A minibinder against an Acinetobacter HxlR family regulator

A leucine near the end of one of the target's helices was the landmark of this site, the place where the fourth and fifth helices of a 94-residue minibinder both made contact. The target was an HxlR family transcriptional regulator from Acinetobacter. Every structure and every verdict here came from computed predictions of the interface, and no affinity was measured.

The target sequence was: MADFMKENAETLSEDDQCNLMFIVALKNAMNVINGKWKLAIVATMIKQPRRFNEIERLLQGITPRMISKELKELELNNVVEKIESHDETTGKTTSMYDLTSSGRRLEKLMVQMAVWGQEHKESLK

The starting binder was: SRSEERRRALEEEIKKIEESDDAKSPLGQALLRVVRALLEIVDNELGAELVDVYIKALRDAKDDDDKISAHNMGAAFVAAYGSDSAVDFLLAPQ

Predicted structure:
Amino acid sequence: MADFMKENAETLSEDDQCNLMFIVALKNAMNVINGKWKLAIVATMIKQPRRFNEIERLLQGITPRMISKELKELELNNVVEKIESHDETTGKTTSMYDLTSSGRRLEKLMVQMAVWGQEHKESLK
Amino acid sequence: SRSEERRRALEEEIKKIEESDDAKSPLGQALLRVVRALLEIVDNELGAELVDVYIKALRDAKDDDDKISAHNMGAAFVAAYGSDSAVDFLLAPQ
């Protein structure tokens, strides 16, 4: 995709090249966040890292198997990272999930998408 | 004020759920916890706009799938912008 876009951009005006690159950038973002659960899982981590069972408790209708799958995909896309947290009270080490710097940049986008989506739905009534 | 309107709307939704058949279901109880936790966000500059989004989603919900989607939206908003006590309230065992 990127190579095709570069080749076609070289035959276009500078304005058309910018528009084409913008469209490719939008598709890249959608490839990262596409799916039923990814944004919901990301949102649970905006304030602080979360343990797996906290994500499970916060969300309805998702299974542990699906949470694990979505977290793995988010890790592969460098949106989420797994960190270890040591619990001084129990002496146990637990795994937590936190947003990367790339993942934290999604926050403002997600808020804007939520507001737009609901306003759009209201306009259809 | 906008905060008072949002608070009143959330309190209306609580009453609706408590008076419905959903009041006894696990999903209805999860919804009640989220709506109560969202009351903490109504005065928060960043979170208050999201409360409007949540209220519309909850009022428009037609089936359990819509209610699950609304719940997850609300829980995410509390997790992102709620106080530690609001999040702890949501995470508390039933």
């Amino acid at each position: 995709m990127a190579d095709f876009m570069k080749e076609n951009a070289e035959t276009l005006s500078e304005d058309d090249q910018c528009n084409l690159m913008f469209i490719v950038a939008l598709k890249n973002a959608m490839n990262v966040i596409n799916g039923k659960w990814k944004l919901a899982i990301v949102a649970t981590m905006i304030k602080q890292p979360r343990r797996f069972n906290e994500i499970e408790r916060l969300l309805q209708g998702i299974t542990p198997r699906m949470i694990s799958k979505e977290l793995k995909e988010l890790e592969l896309n460098n949106v989420v990272e797994k960190i270890e947290s040591h619990d001084e009270t129990t002496g146990k080490t637990t795994s937590m999930y936190d947003l990367t710097s790339s993942g934290r940049r999604l926050e403002k986008l997600m808020v804007q998408m939520a507001v737009w989506g609901q306003e759009h739905k209201e306009s259809l009534k | 004020s906008r905060s008072e309107e949002r608070r009143r709307a959330l309190e209306e939704e609580i009453k609706k759920i408590e008076e419905s058949d959903d009041a006894k279901s696990p999903l209805g109880q999860a919804l009640l916890r989220v709506v109560r936790a969202l009351l903490e966000i109504v005065d928060n500059e960043l979170g208050a706009e999201l409360v409007d989004v949540y209220i519309k989603a909850l009022r428009d919900a037609k089936d359990d799938d819509d209610k699950i989607s609304a719940h997850n939206m609300g829980a995410a908003f509390v997790a992102a912008y709620g106080s530690d006590s609001a999040v702890d309230f949501l995470l508390a065992p039933q």

In the starting model, the binder's helix 3 lay along the target from V111 to K125. Helix 4 ran from target Q60 and that leucine, L58, toward T44, I46 and E107, while helix 5 met target K47, E54, R57 and L58. Each round made one mutation in the best design so far.

Round 1 was G82→Q, in the loop after helix 4, where the glycine's backbone hydrogen-bonded to target K47. The takeaway was that predicted binding deteriorated sharply. The variant could not be placed on the target with confidence, so there were no new contacts to read. Glycine allows backbone angles that other residues adopt poorly, and this turn may have needed them. The glycine stayed.

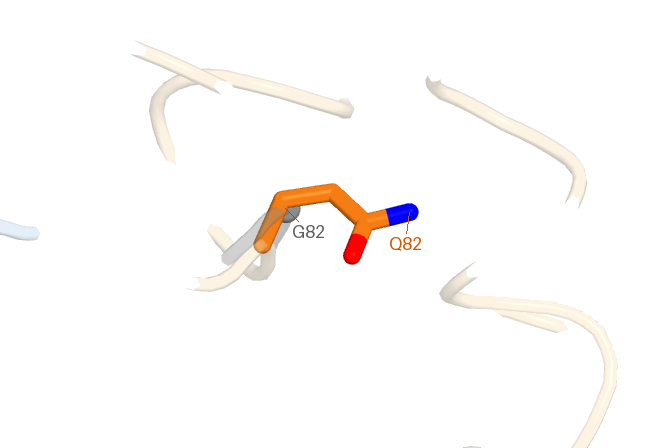
G82→Q is shown with the old residue in gray and the new in orange; target residues, blue in the close-ups, were too distant to draw here. In every panel, a dashed line is a polar contact in that particular model; the discussion ignores those that don't recur across predictions.

Round 2 tried A79→D in helix 4. The alanine rested against target T44, and its backbone hydrogen-bonded to target R50. Once the aspartate was in the sequence, affinity was predicted to be much lower, and no reliable binding mode emerged. An acid might have paired with R50, but more likely it put a larger group, costly to strip of water, into a space suited to a methyl.

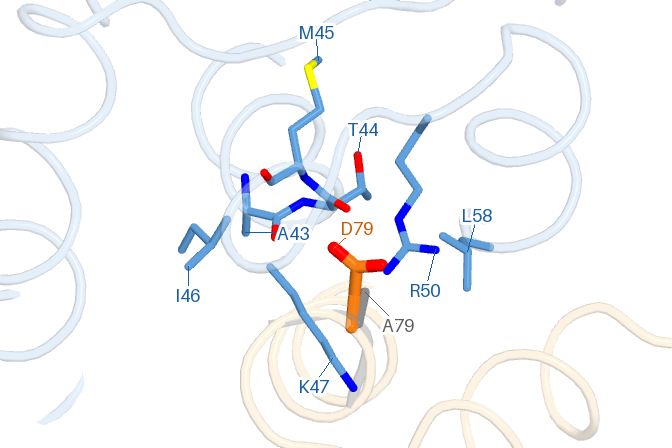
A79→D is laid onto the earlier design's pose, among target residues including T44, K47, R50 and L58.

Round 3 moved one residue along with A80→L, replacing an alanine that sat against target I46. Compared with the best design so far, the mutation was predicted to reduce affinity greatly. The modelled complex became too uncertain to interpret. Leucine and isoleucine are chemically compatible, so the likelier trouble was room: if the alanine already reached I46, extra carbons would have pushed the surfaces apart.

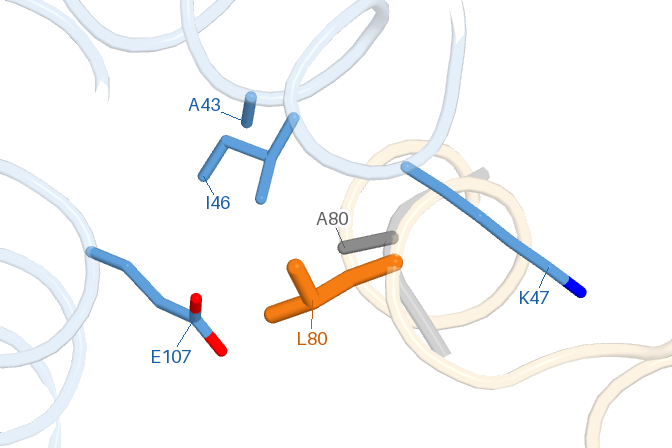
A80→L is shown with target A43, I46, K47 and E107.

Round 4 was A75→F, also in helix 4, where the alanine only grazed target L58. Against this target, the phenylalanine made for a far worse predicted binder, with no dependable placement. A light contact does not imply a cavity waiting to be filled, and the rigid ring probably had nowhere to go between the helix and the target.

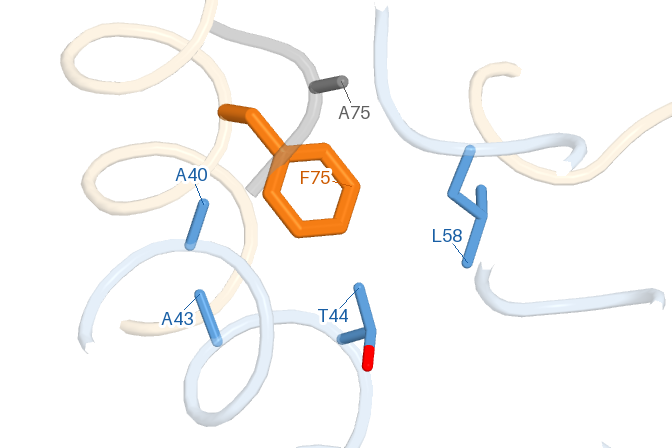
A75→F is shown with target A40, A43, T44 and L58.

Round 5 turned to helix 3 with L50→R, at a leucine that leaned on target V111. The prediction flagged this variant as probably looser than the best design so far. The arginine found no lasting partner. Binder K56 also lost its contact with target Q118, and binder H71 its hydrogen bond to the backbone of target L58. A charged group is a poor match for valine, and losing that hydrophobic contact may have shifted the binder. The starting design still stood.

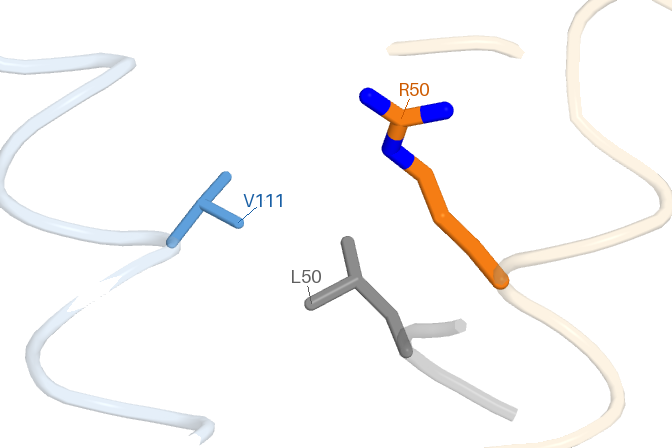
L50→R is shown beside target V111.

Round 6 tested A79→V, at the alanine that touched target T44 and bonded through its backbone to R50. Here the upshot was a steep deterioration in computed binding, and the model offered no trustworthy arrangement of the two proteins. Since valine is uncharged, charge alone could not account for both results at this position. Added bulk was the common feature, and valine's modest helix propensity may have contributed.

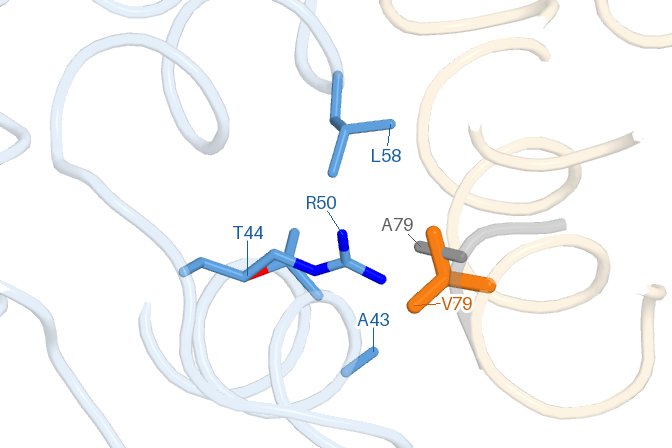
A79→V is shown with target A43, T44, R50 and L58.

Round 7 was Y54→F, which removed the hydroxyl from a helix 3 residue that had no consistent contact with the target. With phenylalanine in place, predicted affinity was higher. The new ring did not engage the target either, and the only contact change was the loss of the hydrogen bond from binder H71 to the backbone of target L58. The contacts did not explain the gain, though a less polar ring might have settled better within the binder. Y54→F was carried forward.

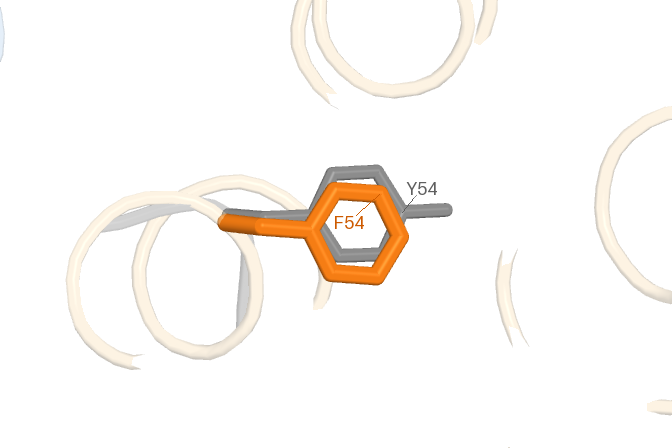
Y54→F is shown with no target residue near enough to draw.

Round 8 added L46→K in the loop before helix 3, where the leucine had no regular partner on the target. Relative to the best design so far, this was predicted to enhance affinity. The lysine made no persistent contact itself, but binder E49 now rested against target V115. The start of helix 3 may have adjusted, or the positive charge may have suited the neighborhood of target E107, although no salt bridge appeared. L46→K was kept, and the following rounds were built on it together with Y54→F.

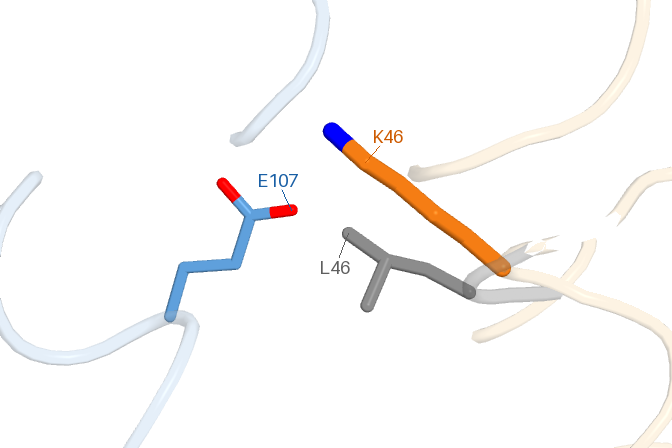
L46→K is shown with target E107.

Round 9 was L90→S in helix 5, where the leucine packed against target L58. Serine made for a much poorer binder in the prediction. It only brushed L58, and no other contact was lost. That pointed to the leucine pair itself: a short polar side chain probably could not bury the hydrophobic surface that L90 had covered.

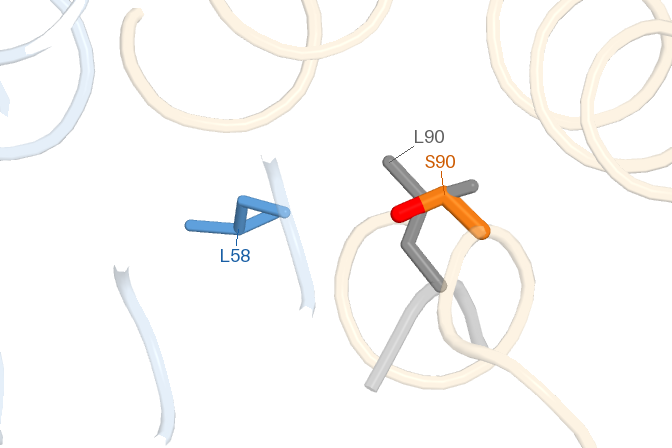
L90→S is shown beside target L58.

Round 10 tried N72→D in helix 4. The asparagine lay against target L59 and Q60 and hydrogen-bonded to the Q60 backbone. The calculation marked the variant as probably far looser than the best design so far, and it gave no convincing bound position. Aspartate has nearly the shape of asparagine, so chemistry was the likely cause. If the amide had been donating to a backbone carbonyl, a carboxylate would have lost that bond and set a negative charge against the oxygen.

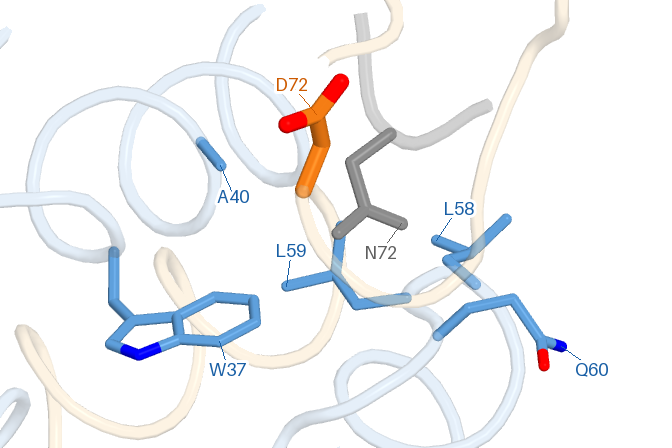
N72→D is laid onto the earlier design's pose, with target W37, A40, L58, L59 and Q60.

Round 11 was V53→M in helix 3, at a valine that by then nestled against target A114, V115 and Q118. The result was that predicted binding deteriorated. Methionine merely skimmed Q118, and its neighbors let go as well: binder E49 left target V115, L50 left V111, and K56 left Q118. The longer side chain seemed to have propped this stretch of helix away from the target.

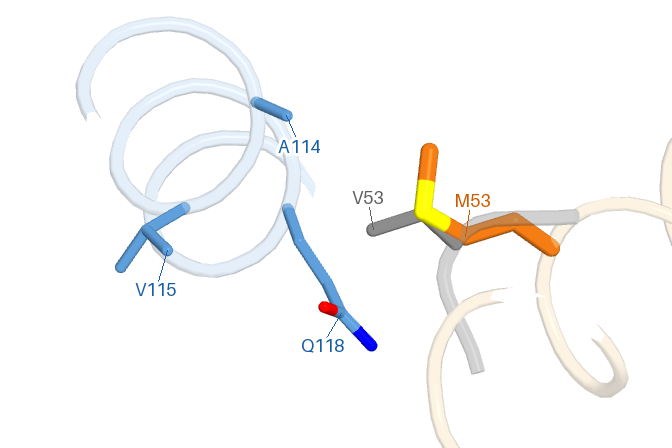
V53→M is shown with target A114, V115 and Q118.

Round 12 made V53→E, starting again from the valine set against target A114, V115 and Q118. Once glutamate was there, the expected affinity was far lower. It kept only Q118, while binder E49 lost target V115 and binder K56 lost Q118. Both replacements suggested that the patch suited a compact, branched hydrophobe. Glutamate probably paid a further price for bringing charge to a nonpolar surface near target E119. The valine was retained.

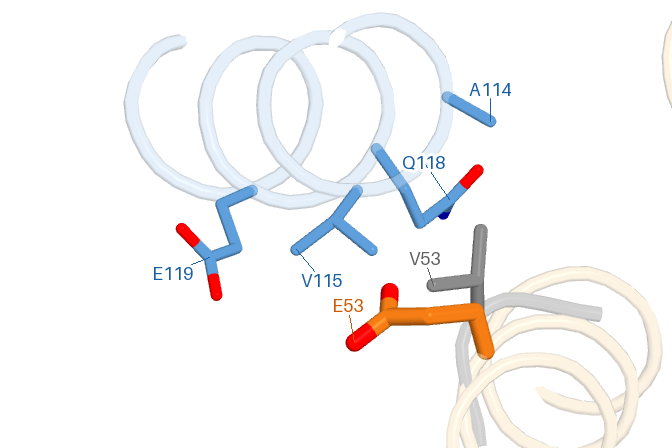
V53→E is shown with target A114, V115, Q118 and E119.

Round 13 was A79→W, at an alanine whose only steady contact in the current design was target T44. Compared with the best design so far, tryptophan was predicted to reduce affinity severely. No credible docked structure remained. This agreed with a size limit at the position, since a space that apparently excluded valine would hardly admit an indole.

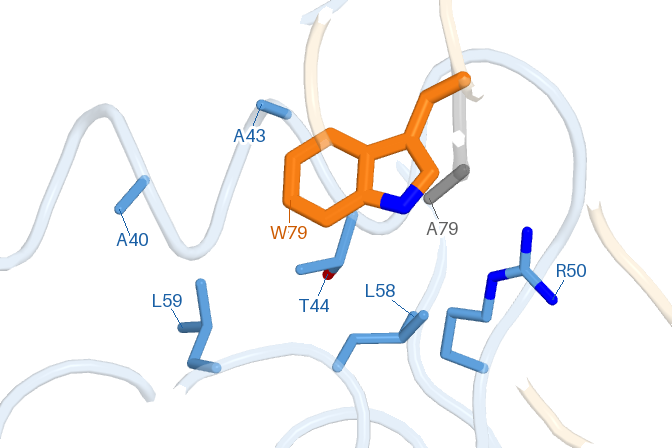
A79→W is shown with target A40, A43, T44, R50, L58 and L59.

Round 14 tested Y81→I at the end of helix 4, where the tyrosine both lay against target E107 and hydrogen-bonded to it. In the model, isoleucine made for a far worse binder. It held no stable contact with the target. Being shorter and lacking a side-chain donor, it presumably could replace neither the ring's packing nor the hydroxyl's bond.

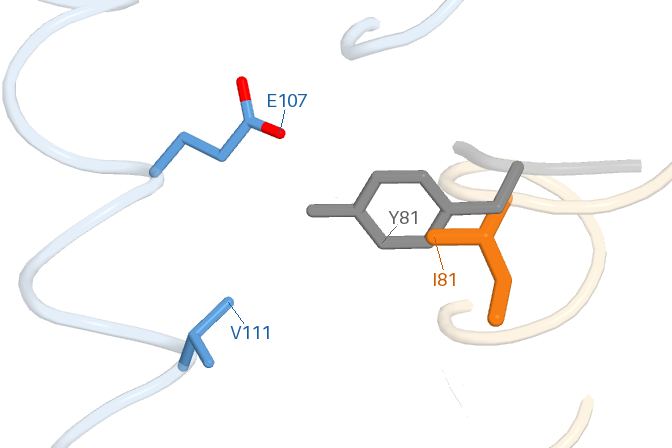
Y81→I is shown with target E107 and V111.

Round 15 was V87→T in helix 5, where the valine made glancing contact with target R50. This one came out as probably indistinguishable from the best design so far in predicted binding. Threonine touched R50 just as lightly. The two side chains have similar shapes, and exchanging a methyl for a hydroxyl apparently mattered little at so marginal a contact. The mutation was not carried forward.

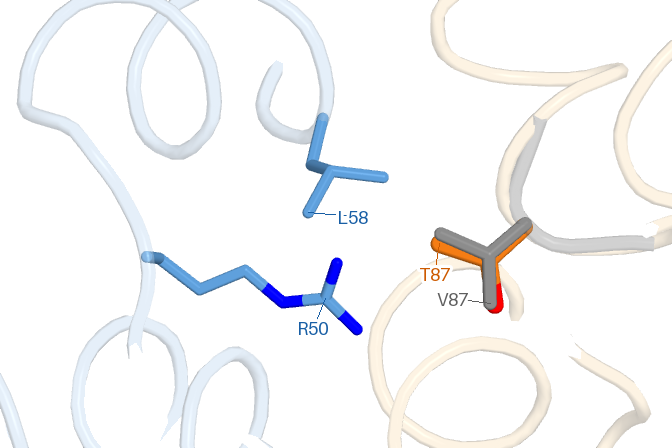
V87→T is shown with target R50 and L58.

Round 16 introduced A79→D into the design carrying K46 and F54, where the alanine sat against target T44. The takeaway was a large deterioration in predicted binding. As in round 2, the binder could not be reliably placed. The gains made elsewhere did not rescue it, which suggested a local shortage of room, perhaps compounded by burying a charge.

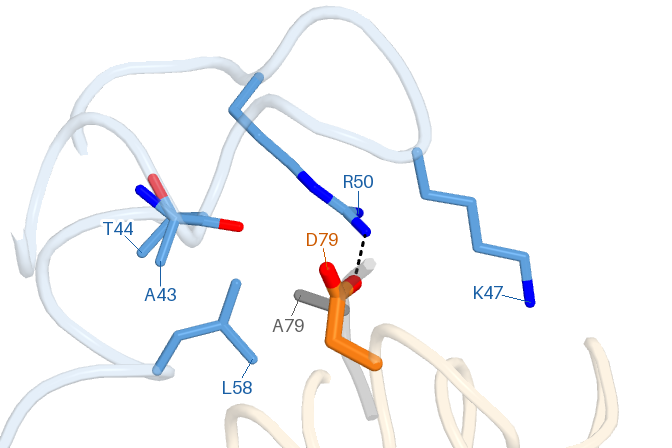
A79→D is shown with target A43, T44, K47, R50 and L58.

The best design overall was the one from round 8, carrying Y54→F and L46→K. It was predicted to bind far better than the start, and its interface was modelled with confidence.

Its sequence was: SRSEERRRALEEEIKKIEESDDAKSPLGQALLRVVRALLEIVDNEKGAELVDVFIKALRDAKDDDDKISAHNMGAAFVAAYGSDSAVDFLLAPQ

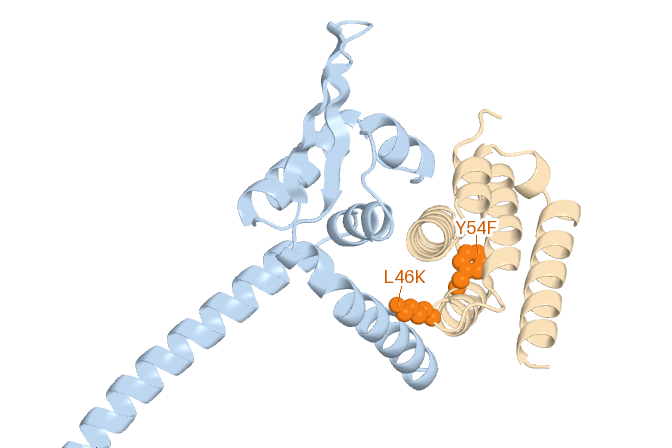
The final complex is shown with the target in pale blue, the binder in pale orange, and the side chains from L46→K and Y54→F as orange spheres.

For this target, the predictions favored a helix 4 with small side chains where it approached T44, I46 and L58: alanine at binder positions 75, 79 and 80, followed by glycine at 82. Every larger residue tried there was heavily penalized, with the fullest evidence at 79. They also favored hydrophobic contacts of matching size, with binder L90 on target L58, L50 on V111, and a compact V53 against A114, V115 and Q118. The polar positions appeared to need hydrogen-bond donors, an amide at binder 72 for the target's Q60 backbone and a tyrosine at 81 for target E107. The salt bridges from binder D84 to target K47 and from binder D60 to target K125 persisted, but were never tested.

The changes to avoid, by these predictions, were added bulk on the close face of helix 4, a longer side chain at 53, an acid at 72, and charged or small polar residues on the hydrophobic contacts. What they favored was keeping that contact surface intact, with phenylalanine at 54 and lysine at 46 just outside it.